# Shaping an antibody against an anti-sigma B factor antagonist

A tyrosine stands out on a helix of the target, an anti-sigma B factor antagonist from Catenuloplanes, and both chains of the starting antibody Fv rest against it. All structures and binding outcomes here come from computation, and none has been measured.

Target sequence: MPTTRILTRDGPACLEAVGEFDRDNHHEIAAAVRHAISRGHPHITLDLRGVTYLDASAVRTLMACRYLALAHGGGLRVLHANGVVAFVLDATGAGAALSWNG

Starting Fv: VH: QVQLVQSGAEVKKPGSSVKVSCKASGGTLSFYLVGWVRQAPGQGLEWVGSVIPALGQTNYARKFQGRVTITADKSSNIAYMELTSLRFEDTAVYYCARVNPFKGLYEDDDDDDSIDVWGQGTTVTVSS VL: QSALTQPPSASGSPGQSVTISCTGTYNDVAMLDFVSWYQQHAGKVPKLMIFEASKRPSGVPDRFSGSKSGNTASLTVSGLQAEDEADYYCSSLDFLKPRLVFGGGTKLTVL

Backbone model:
């Protein structure tokens, strides 16, 4: 099974996701976002540089996390998606909503 | 436990407007999607539009764009749907529903919070 | 009409099992994890029978079960009883819009 992790970089709401994210582990993204919001940091940047795969469940999780951050007065911005990940975000239409600039 | 209570039945003339209310008790609407769904006699369920009160974000079905306004009063925990320029085909039961847009995000989610809650429905009859 | 497709009708005799399908597109796979099934008798408000594809609310008999495989969610009614005669709707949330999505409904007849 691929190793996945969420790391805090350059601030409490600057997150980096690493690995493959799918139906089995997308909750790790949501947990990290919830944690940042609970500490009073609802303006979240999620760096996808290290992400090699997203399925539809993971994309749904990103969109739901965006709405959660917005509901708490913040937002979610996605950075550095590339390859297949960038393709999936564009094909689903989620890229525009996530303010993604590859 | 959350309950949604809607305003009473209305009889309206073509060309007029109707405003249906949906009040929540036992829970908040603020961080939920409040959807409006209608059912014409003998027909299926049809989405009209929605609001997320905390965001003020609305989304309307294209069929209703320009005739529907969905609002929410966060302080009173009430959502509203107003439909203008009423036509005979707008005769329907109009339901509000509270949907958790964050359901399934966490492994430890409360199942009760993931259950959609519906109002009792408001019959709107358009007749001359 | 809708992104979720249901057969318009289904039927069975008392004691039998009936399965009603709800089919999305490949883009809808994540939506099918959150499919709800509603039972609606004539003149009544829809009643939630299944949520999150397979979970049963308290008070719903265990002869109602839900499942999901690929782009299809299914509601199975076993031990069919006369009171099960109703319209059944699948529903989910499209997170991109966001909005509620409904199947066209299935009229279940108990023979």
């Amino acid at each position: 099974m691929p190793t996945t992790r969420i790391l805090t970089r350059d601030g409490p709401a600057c997150l980096e996701a690493v690995g493959e994210f799918d139906r089995d582990n997308h909750h790790e993204i949501a947990a990290a976002v919830r944690h940042a919001i609970s500490r009073g940091h609802p303006h979240i940047t999620l760096d996808l540089r290290g992400v090699t795969y997203l399925d539809a469940s993971a994309v749904r999780t990103l969109m739901a996390c965006r709405y959660l951050a917005l509901a708490h007065g913040g937002g979610l911005r996605v950075l550095h998606a590339n390859g297949v990940v960038a393709f999936v975000l564009d094909a689903t239409g989620a890229g525009a909503a996530l303010s993604w600039n590859g | 436990q959350v309950q949604l209570v809607q305003s009473g039945a209305e009889v309206k003339k073509p060309g007029s407007s109707v405003k249906v209310s949906c009040k929540a008790s036992g829970g908040t609407l603020s961080f939920y999607l409040v959807g409006w769904v209608r059912q014409a006699p003998g027909q299926g369920l049809e989405w009209v539009g929605s609001v997320i009160p905390a965001l003020g974000q609305t989304n309307y079905a294209r069929k209703f764009q320009g005739r529907v306004t969905i609002t929410a009063d966060k302080s009173s925990n009430i959502a509203y749907m107003e439909l203008t320029s009423l036509r005979f085909e707008d005769t329907a039961v109009y339901y509000c529903a509270r949907v958790n847009p964050f359901k399934g995000l966490y492994e430890d989610d409360d199942d009760d919070d993931s259950i959609d809650v519906w109002g009792q429905g408001t019959t709107v009859t358009v007749s001359s | 009409q809708s992104a979720l497709t249901q057969p318009p009708s289904a039927s069975g005799s008392p004691g039998q099992s009936v399965t009603i399908s709800c089919t999305g597109t490949y883009n809808d796979v994540a939506m099918l994890d959150f499919v709800s099934w509603y039972q609606q008798h004539a003149g009544k408000v829809p009643k939630l029978m299944i949520f999150e594809a397979s979970k049963r609310p308290s008070g719903v008999p265990d002869r109602f079960s839900g499942s999901k495989s690929g782009n299809t969610a299914s509601l199975t009614v076993s031990g069919l009883q006369a009171e099960d005669e109703a319209d059944y709707y699948c529903s989910s949330l499209d997170f991109l819009k966001p909005r509620l999505v409904f199947g066209g409904g299935t009229k279940l007849t108990v023979l």

HC and LC mark the antibody's heavy and light chains, each numbered sequentially rather than by an antibody scheme. Residues without either label belong to the target, including that tyrosine, Tyr67. Each mutant is compared with the parent sequence, meaning the best design so far.

## HC Asp108Gln / LC Asp33Trp

HC Asp108 forms a salt bridge with Arg34, while LC Asp33 only grazes Ser57. What happens when they become glutamine and tryptophan?

Prediction: Computed binding goes down, and the parent sequence stays. The tryptophan lies against Arg23 and Ser57, but the glutamine finds no lasting partner. Removing negative charge near these arginines may cost more than the new packing returns, though either swap could be responsible.

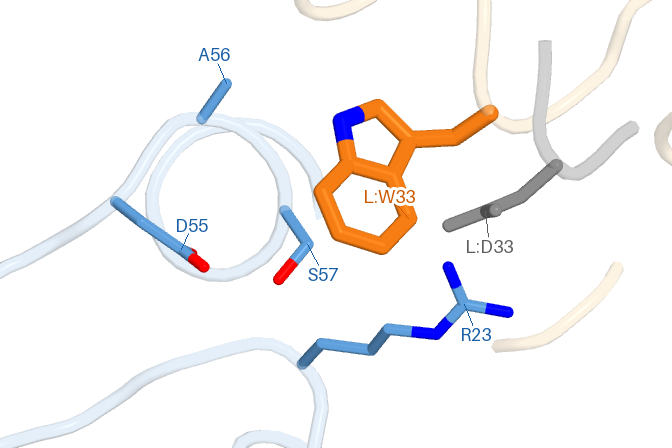
LC Asp33Trp near Arg23, Asp55, Ala56 and Ser57, with the old side chain gray, the new one orange and target residues blue. Here and below, any dashes link polar atoms that lie close in one sampled model; only those that persist from model to model count as bonds in the text.

## HC Leu105Glu / HC Tyr106Glu

In CDR-H3, HC Leu105 nestles against Ala30, Thr61 and Ala64, and HC Tyr106 against Ala30 and Arg34. Can glutamates take their places?

Prediction: This mutant is a far poorer predicted binder and is dropped. It has no reliable modelled placement on the target. Arg34 might welcome an acid, but the leucine's surroundings are largely nonpolar, and burying a charge there is probably costly.

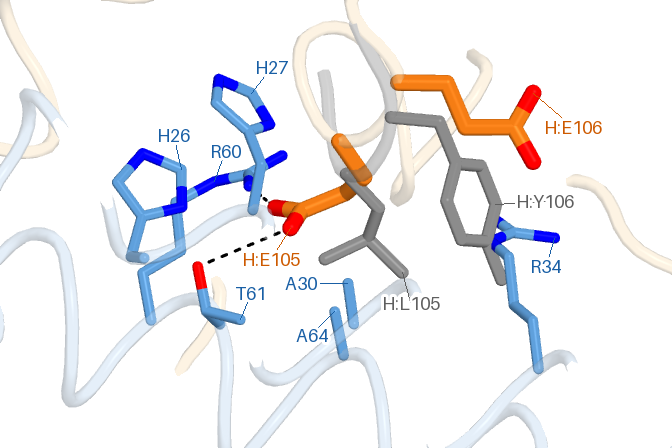
HC Leu105Glu/Tyr106Glu with His26, His27, Ala30, Arg34, Arg60, Thr61 and Ala64.

## LC Pro98Thr

LC Pro98, in CDR-L3, leans on Tyr67. Does a threonine here make a difference?

Prediction: Computed binding is essentially unchanged, so the proline stays. Threonine touches Tyr67 too, suggesting that another compact side chain can do the same job.

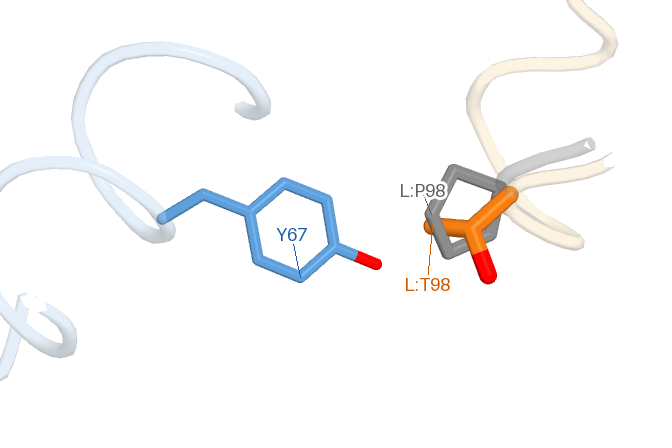
LC Pro98Thr beside Tyr67.

## HC Gly104Ile / HC Tyr106Phe

The backbone of HC Gly104 hydrogen-bonds to His27, and HC Tyr106 covers Ala30 and Arg34. What follows from giving the first an isoleucine side chain and removing the second's hydroxyl?

Prediction: The mutant is predicted to bind much worse and is set aside. Its position on the target is too uncertain to read contacts from. Isoleucine could restrict the loop, or the hydroxyl could matter, and this pair cannot separate the two.

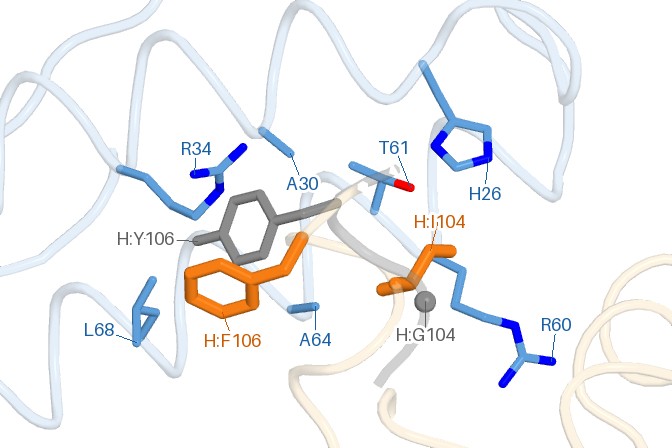
HC Gly104Ile/Tyr106Phe with His26, Ala30, Arg34, Arg60, Thr61, Ala64 and Leu68.

## HC Phe31Met

HC Phe31, in CDR-H1, sits against Ala71. How does methionine compare?

Prediction: It makes a better predicted binder, and this mutant becomes the parent sequence. Methionine keeps the Ala71 contact, while HC Phe102 gains Ala64 and LC Pro98 leaves Tyr67. Those shifts also appeared in the first mutant, so they explain little. A flexible nonpolar chain may simply fit the small alanine more easily than a rigid ring.

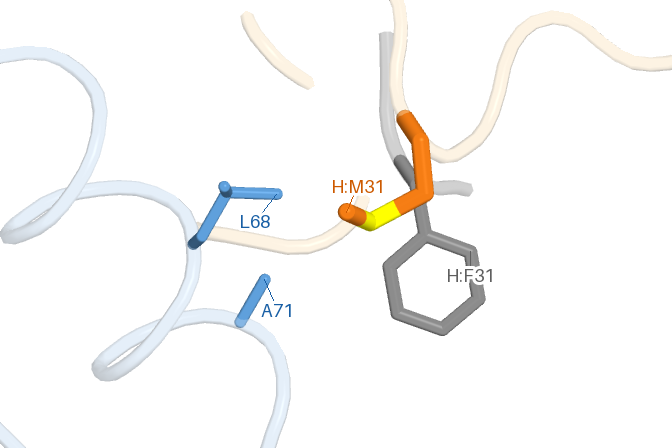
HC Phe31Met beside Leu68 and Ala71.

## HC Lys103His / HC Tyr106Asp

HC Lys103 makes a backbone hydrogen bond to Arg60, and HC Tyr106 still meets Ala30 and Arg34. How do histidine and aspartate fare here?

Prediction: Computed binding falls sharply, with no dependable docked arrangement, and the parent sequence stands. Histidine could in principle keep a backbone bond, whereas aspartate cannot supply a broad ring. Suspicion therefore leans toward HC position 106, although it has never been changed alone.

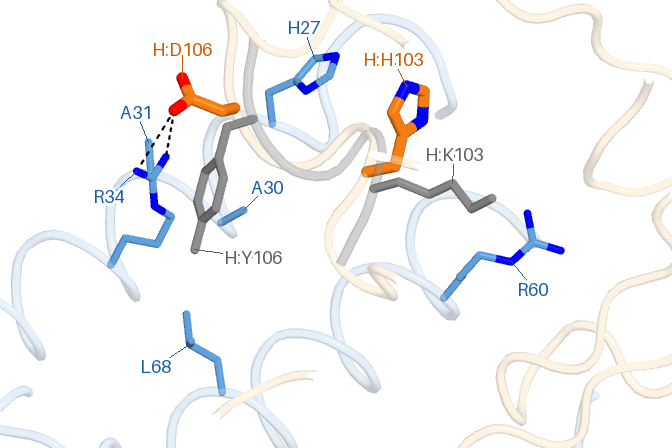
HC Lys103His/Tyr106Asp with His27, Ala30, Ala31, Arg34, Arg60 and Leu68.

## HC Leu55Ile

In the current parent sequence, HC Leu55 of CDR-H2 touches Tyr67, Leu70 and Ala71. Does its isomer isoleucine behave differently?

Prediction: The mutant is predicted to bind better, and the swap is kept. Isoleucine touches the same residues, while HC Ala54 reaches Ala71 and LC Pro98 returns to Tyr67. Hydrogen bonds from the HC Pro101 backbone to Arg60 and from LC Asp33 to Ser57 are lost. Branching nearer the backbone may seat the loop more snugly on this hydrophobic patch.

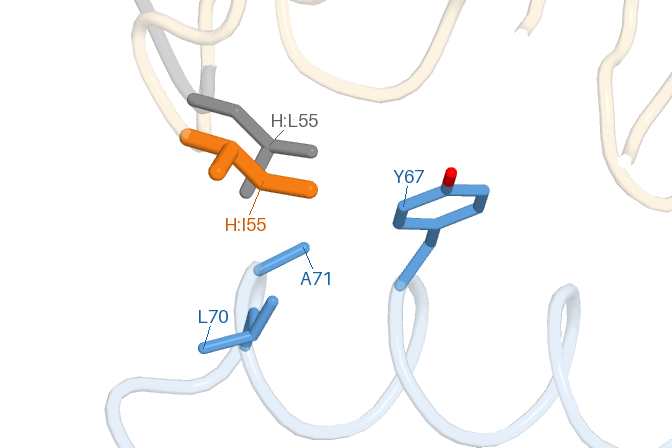
HC Leu55Ile with Tyr67, Leu70 and Ala71.

## HC Ala54Leu

HC Ala54 now rests on Ala71. What does the larger leucine do here?

Prediction: It gives a poorer predicted binder, so alanine remains. Leucine reaches Ala71 and nothing new. The contacts do not explain the drop, though crowding is plausible where HC Met31 and HC Ile55 already share that residue.

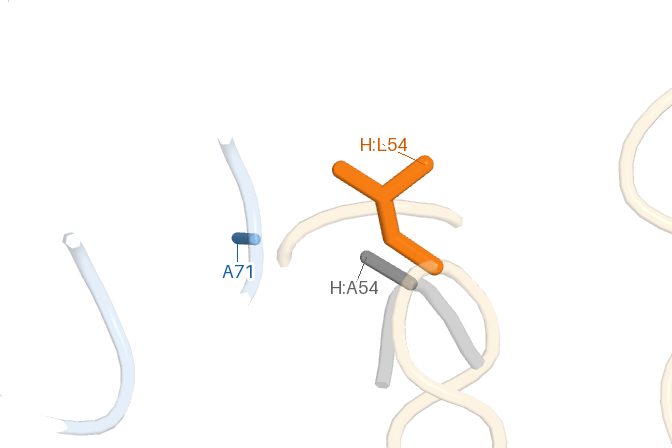
HC Ala54Leu beside Ala71.

## HC Ile55Phe / HC Lys103Asp / LC Leu96Asn

HC Ile55 lies on Tyr67, Leu70 and Ala71, the backbone of HC Lys103 has been bonding to Arg60, and LC Leu96 contacts Met63. What comes of phenylalanine, aspartate and asparagine in their places?

Prediction: Computed binding goes down steeply, and none of these swaps is kept. The model gives no trustworthy complex. A bulkier ring, a reversed charge and a polar group facing methionine could each contribute.

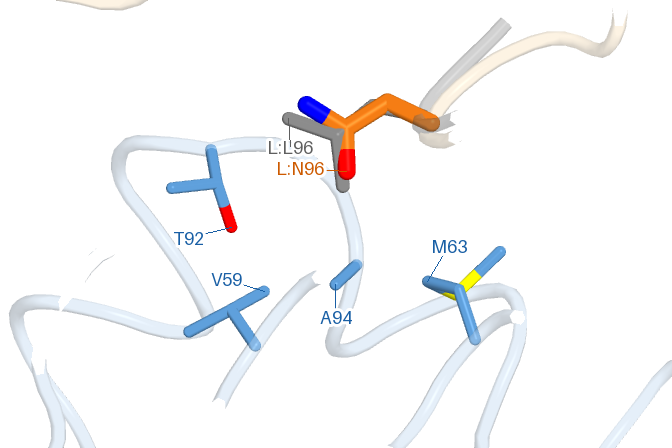
LC Leu96Asn, laid onto the earlier design's pose, with Val59, Met63, Thr92 and Ala94.

## HC Gly104Ile / LC Val29Gly

HC Gly104 holds His27 through its backbone, and LC Val29 has no stable contact with the target. How does isoleucine at the first site work alongside glycine at the second?

Prediction: Computed binding goes up, and both swaps enter the parent sequence. The isoleucine keeps the His27 bond and adds packing against Arg60. HC Leu105 gains Cys65, Leu68 and a backbone hydrogen bond to Arg34, while HC Tyr106 loses Ala30 and HC Asp108 loses its salt bridge.

A better-seated CDR-H3 is a likely reason, though the glycine may contribute. Since isoleucine is tolerated here, the earlier drop with HC Gly104Ile/Tyr106Phe points toward the phenylalanine, with the caution that the surrounding sequence differs.

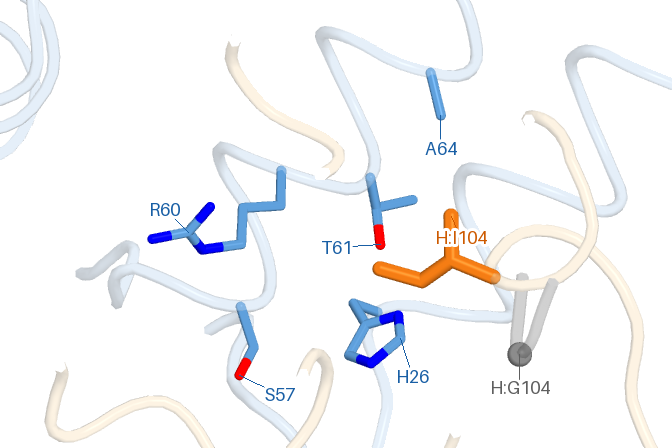
HC Gly104Ile with His26, Ser57, Arg60, Thr61 and Ala64.

## HC Pro101Gly / HC Tyr106Leu / LC Pro98Asn

HC Pro101 brushes Ala64, HC Tyr106 lies along Arg34, and LC Pro98 meets Tyr67. What if they become glycine, leucine and asparagine?

Prediction: The result is a much poorer predicted binder, and it is discarded. The antibody shifts on the target. The asparagine hydrogen-bonds to Tyr67, but the glycine only skims Arg60, and the leucine only skims Arg34 and Leu68. HC Met31 and HC Ala54 leave Ala71, and HC Phe102 leaves Leu68, despite new contacts elsewhere with Tyr67 and Arg60. Losing the prolines' stiffness along with the tyrosine may unsettle the loops.

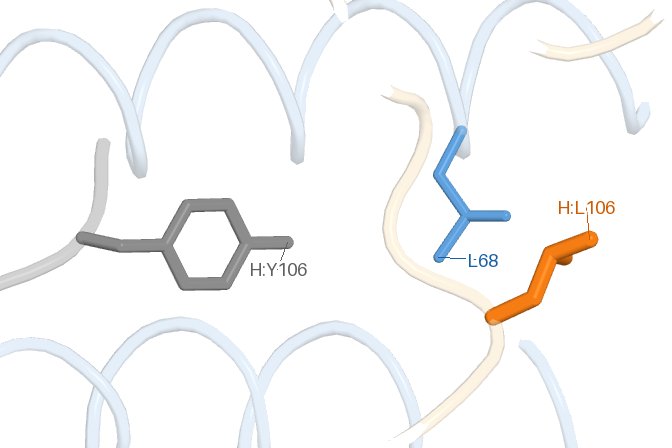
HC Tyr106Leu near Leu68, with the old binder laid onto the new pose.

## HC Lys103Arg / LC Ala30Gly / LC Lys97Phe

HC Lys103 by now has no persistent target contact, while LC Ala30 lightly touches Ser57 and LC Lys97 lightly touches Tyr67. What do arginine, glycine and phenylalanine bring?

Prediction: Together they are predicted to bind better, and all are carried forward. The arginine has no regular partner, the glycine grazes Arg23 and Ser57, and the phenylalanine grazes Tyr67 and Thr92. Such faint contacts neither explain the gain nor single out a swap.

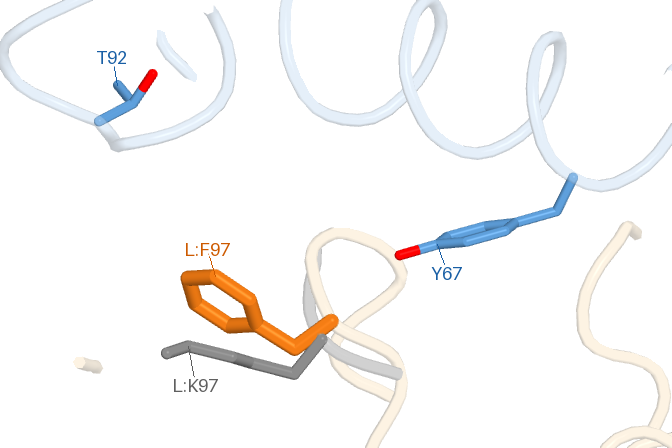
LC Lys97Phe with Tyr67 and Thr92.

## HC Asp116Ala

HC Asp116, in CDR-H3, makes no lasting contact with the target. Does its charge matter?

Prediction: The mutant is about as good a predicted binder, and the parent sequence is retained. Alanine also stays clear of the target. A backbone hydrogen bond from LC Leu96 to Tyr67 disappears, apparently at little cost.

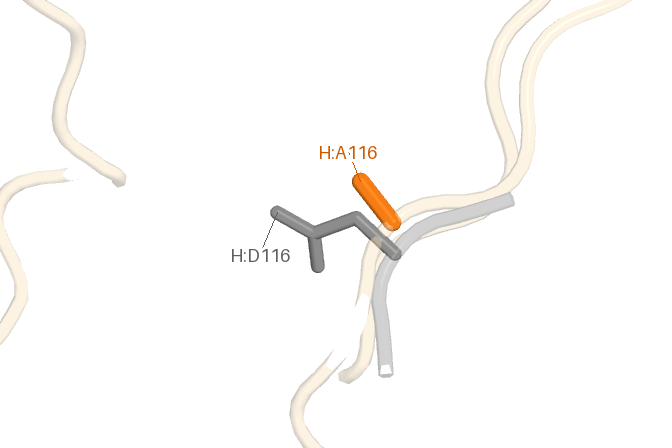
HC Asp116Ala, with no target residue close enough to be drawn.

## HC Val99Thr / LC Gly30Trp

HC Val99 has no regular target partner, and LC Gly30 just reaches Arg23 and Ser57. What is the effect of threonine and tryptophan here?

Prediction: Computed binding goes up, and both swaps are kept. The tryptophan settles against Ser57 and Arg60, and LC Phe95 also meets Arg60, while LC Asp28 gives up its salt bridge to that arginine. Aromatic rings pair well with arginine's flat, charged end, which may explain the gain. The threonine makes no steady contact but could act through loop shape.

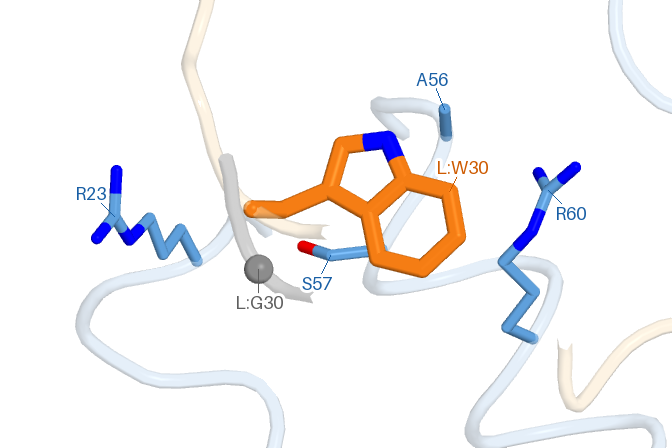
LC Gly30Trp with Arg23, Ala56, Ser57 and Arg60.

## What the target wants from a binder

The best design carries HC Phe31Met/Leu55Ile/Val99Thr/Lys103Arg/Gly104Ile and LC Val29Gly/Ala30Trp/Lys97Phe. It is predicted to bind far better than the starting Fv, with a confidently modelled interface.

Best design: VH: QVQLVQSGAEVKKPGSSVKVSCKASGGTLSMYLVGWVRQAPGQGLEWVGSVIPAIGQTNYARKFQGRVTITADKSSNIAYMELTSLRFEDTAVYYCARTNPFRILYEDDDDDDSIDVWGQGTTVTVSS VL: QSALTQPPSASGSPGQSVTISCTGTYNDGWMLDFVSWYQQHAGKVPKLMIFEASKRPSGVPDRFSGSKSGNTASLTVSGLQAEDEADYYCSSLDFLFPRLVFGGGTKLTVL

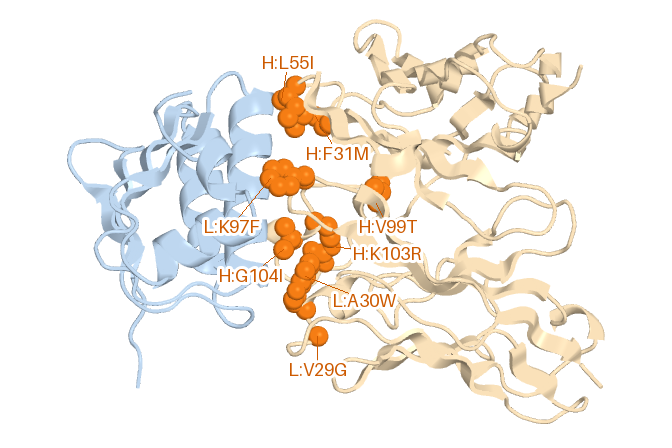
The whole final complex, with the target pale blue, the binder pale orange and side chains that differ from the start as orange spheres.

The predictions favor well-fitted nonpolar side chains on the helix bearing Tyr67, Leu70 and Ala71: methionine at HC 31, a small alanine at HC 54 and isoleucine at HC 55. HC Phe102 covers Tyr67 and Leu68, and either proline or threonine serves at LC 98. LC Phe97 extends the packing to Met63 and Gly93.

In CDR-H3, they favor leucine at HC 105, nestled among Ala30, Thr61, Ala64, Cys65 and Leu68, and tyrosine at HC 106 against Arg34. Arg60 is surrounded by the nonpolar HC Ile104, LC Trp30, LC Phe95 and LC Leu96, with LC Asp94 supplying a salt bridge. At the edges, LC Asp33 pairs with Arg23, although LC Lys68 puts a like charge nearby, and HC Glu107 hydrogen-bonds to His27.

The predictions argue against leucine's bulk at HC 54 and, less directly, against charge at HC 105 or polarity at LC 96. Above all they discourage replacing HC Tyr106: every mutant that did so is a far poorer predicted binder, although each carried other swaps too.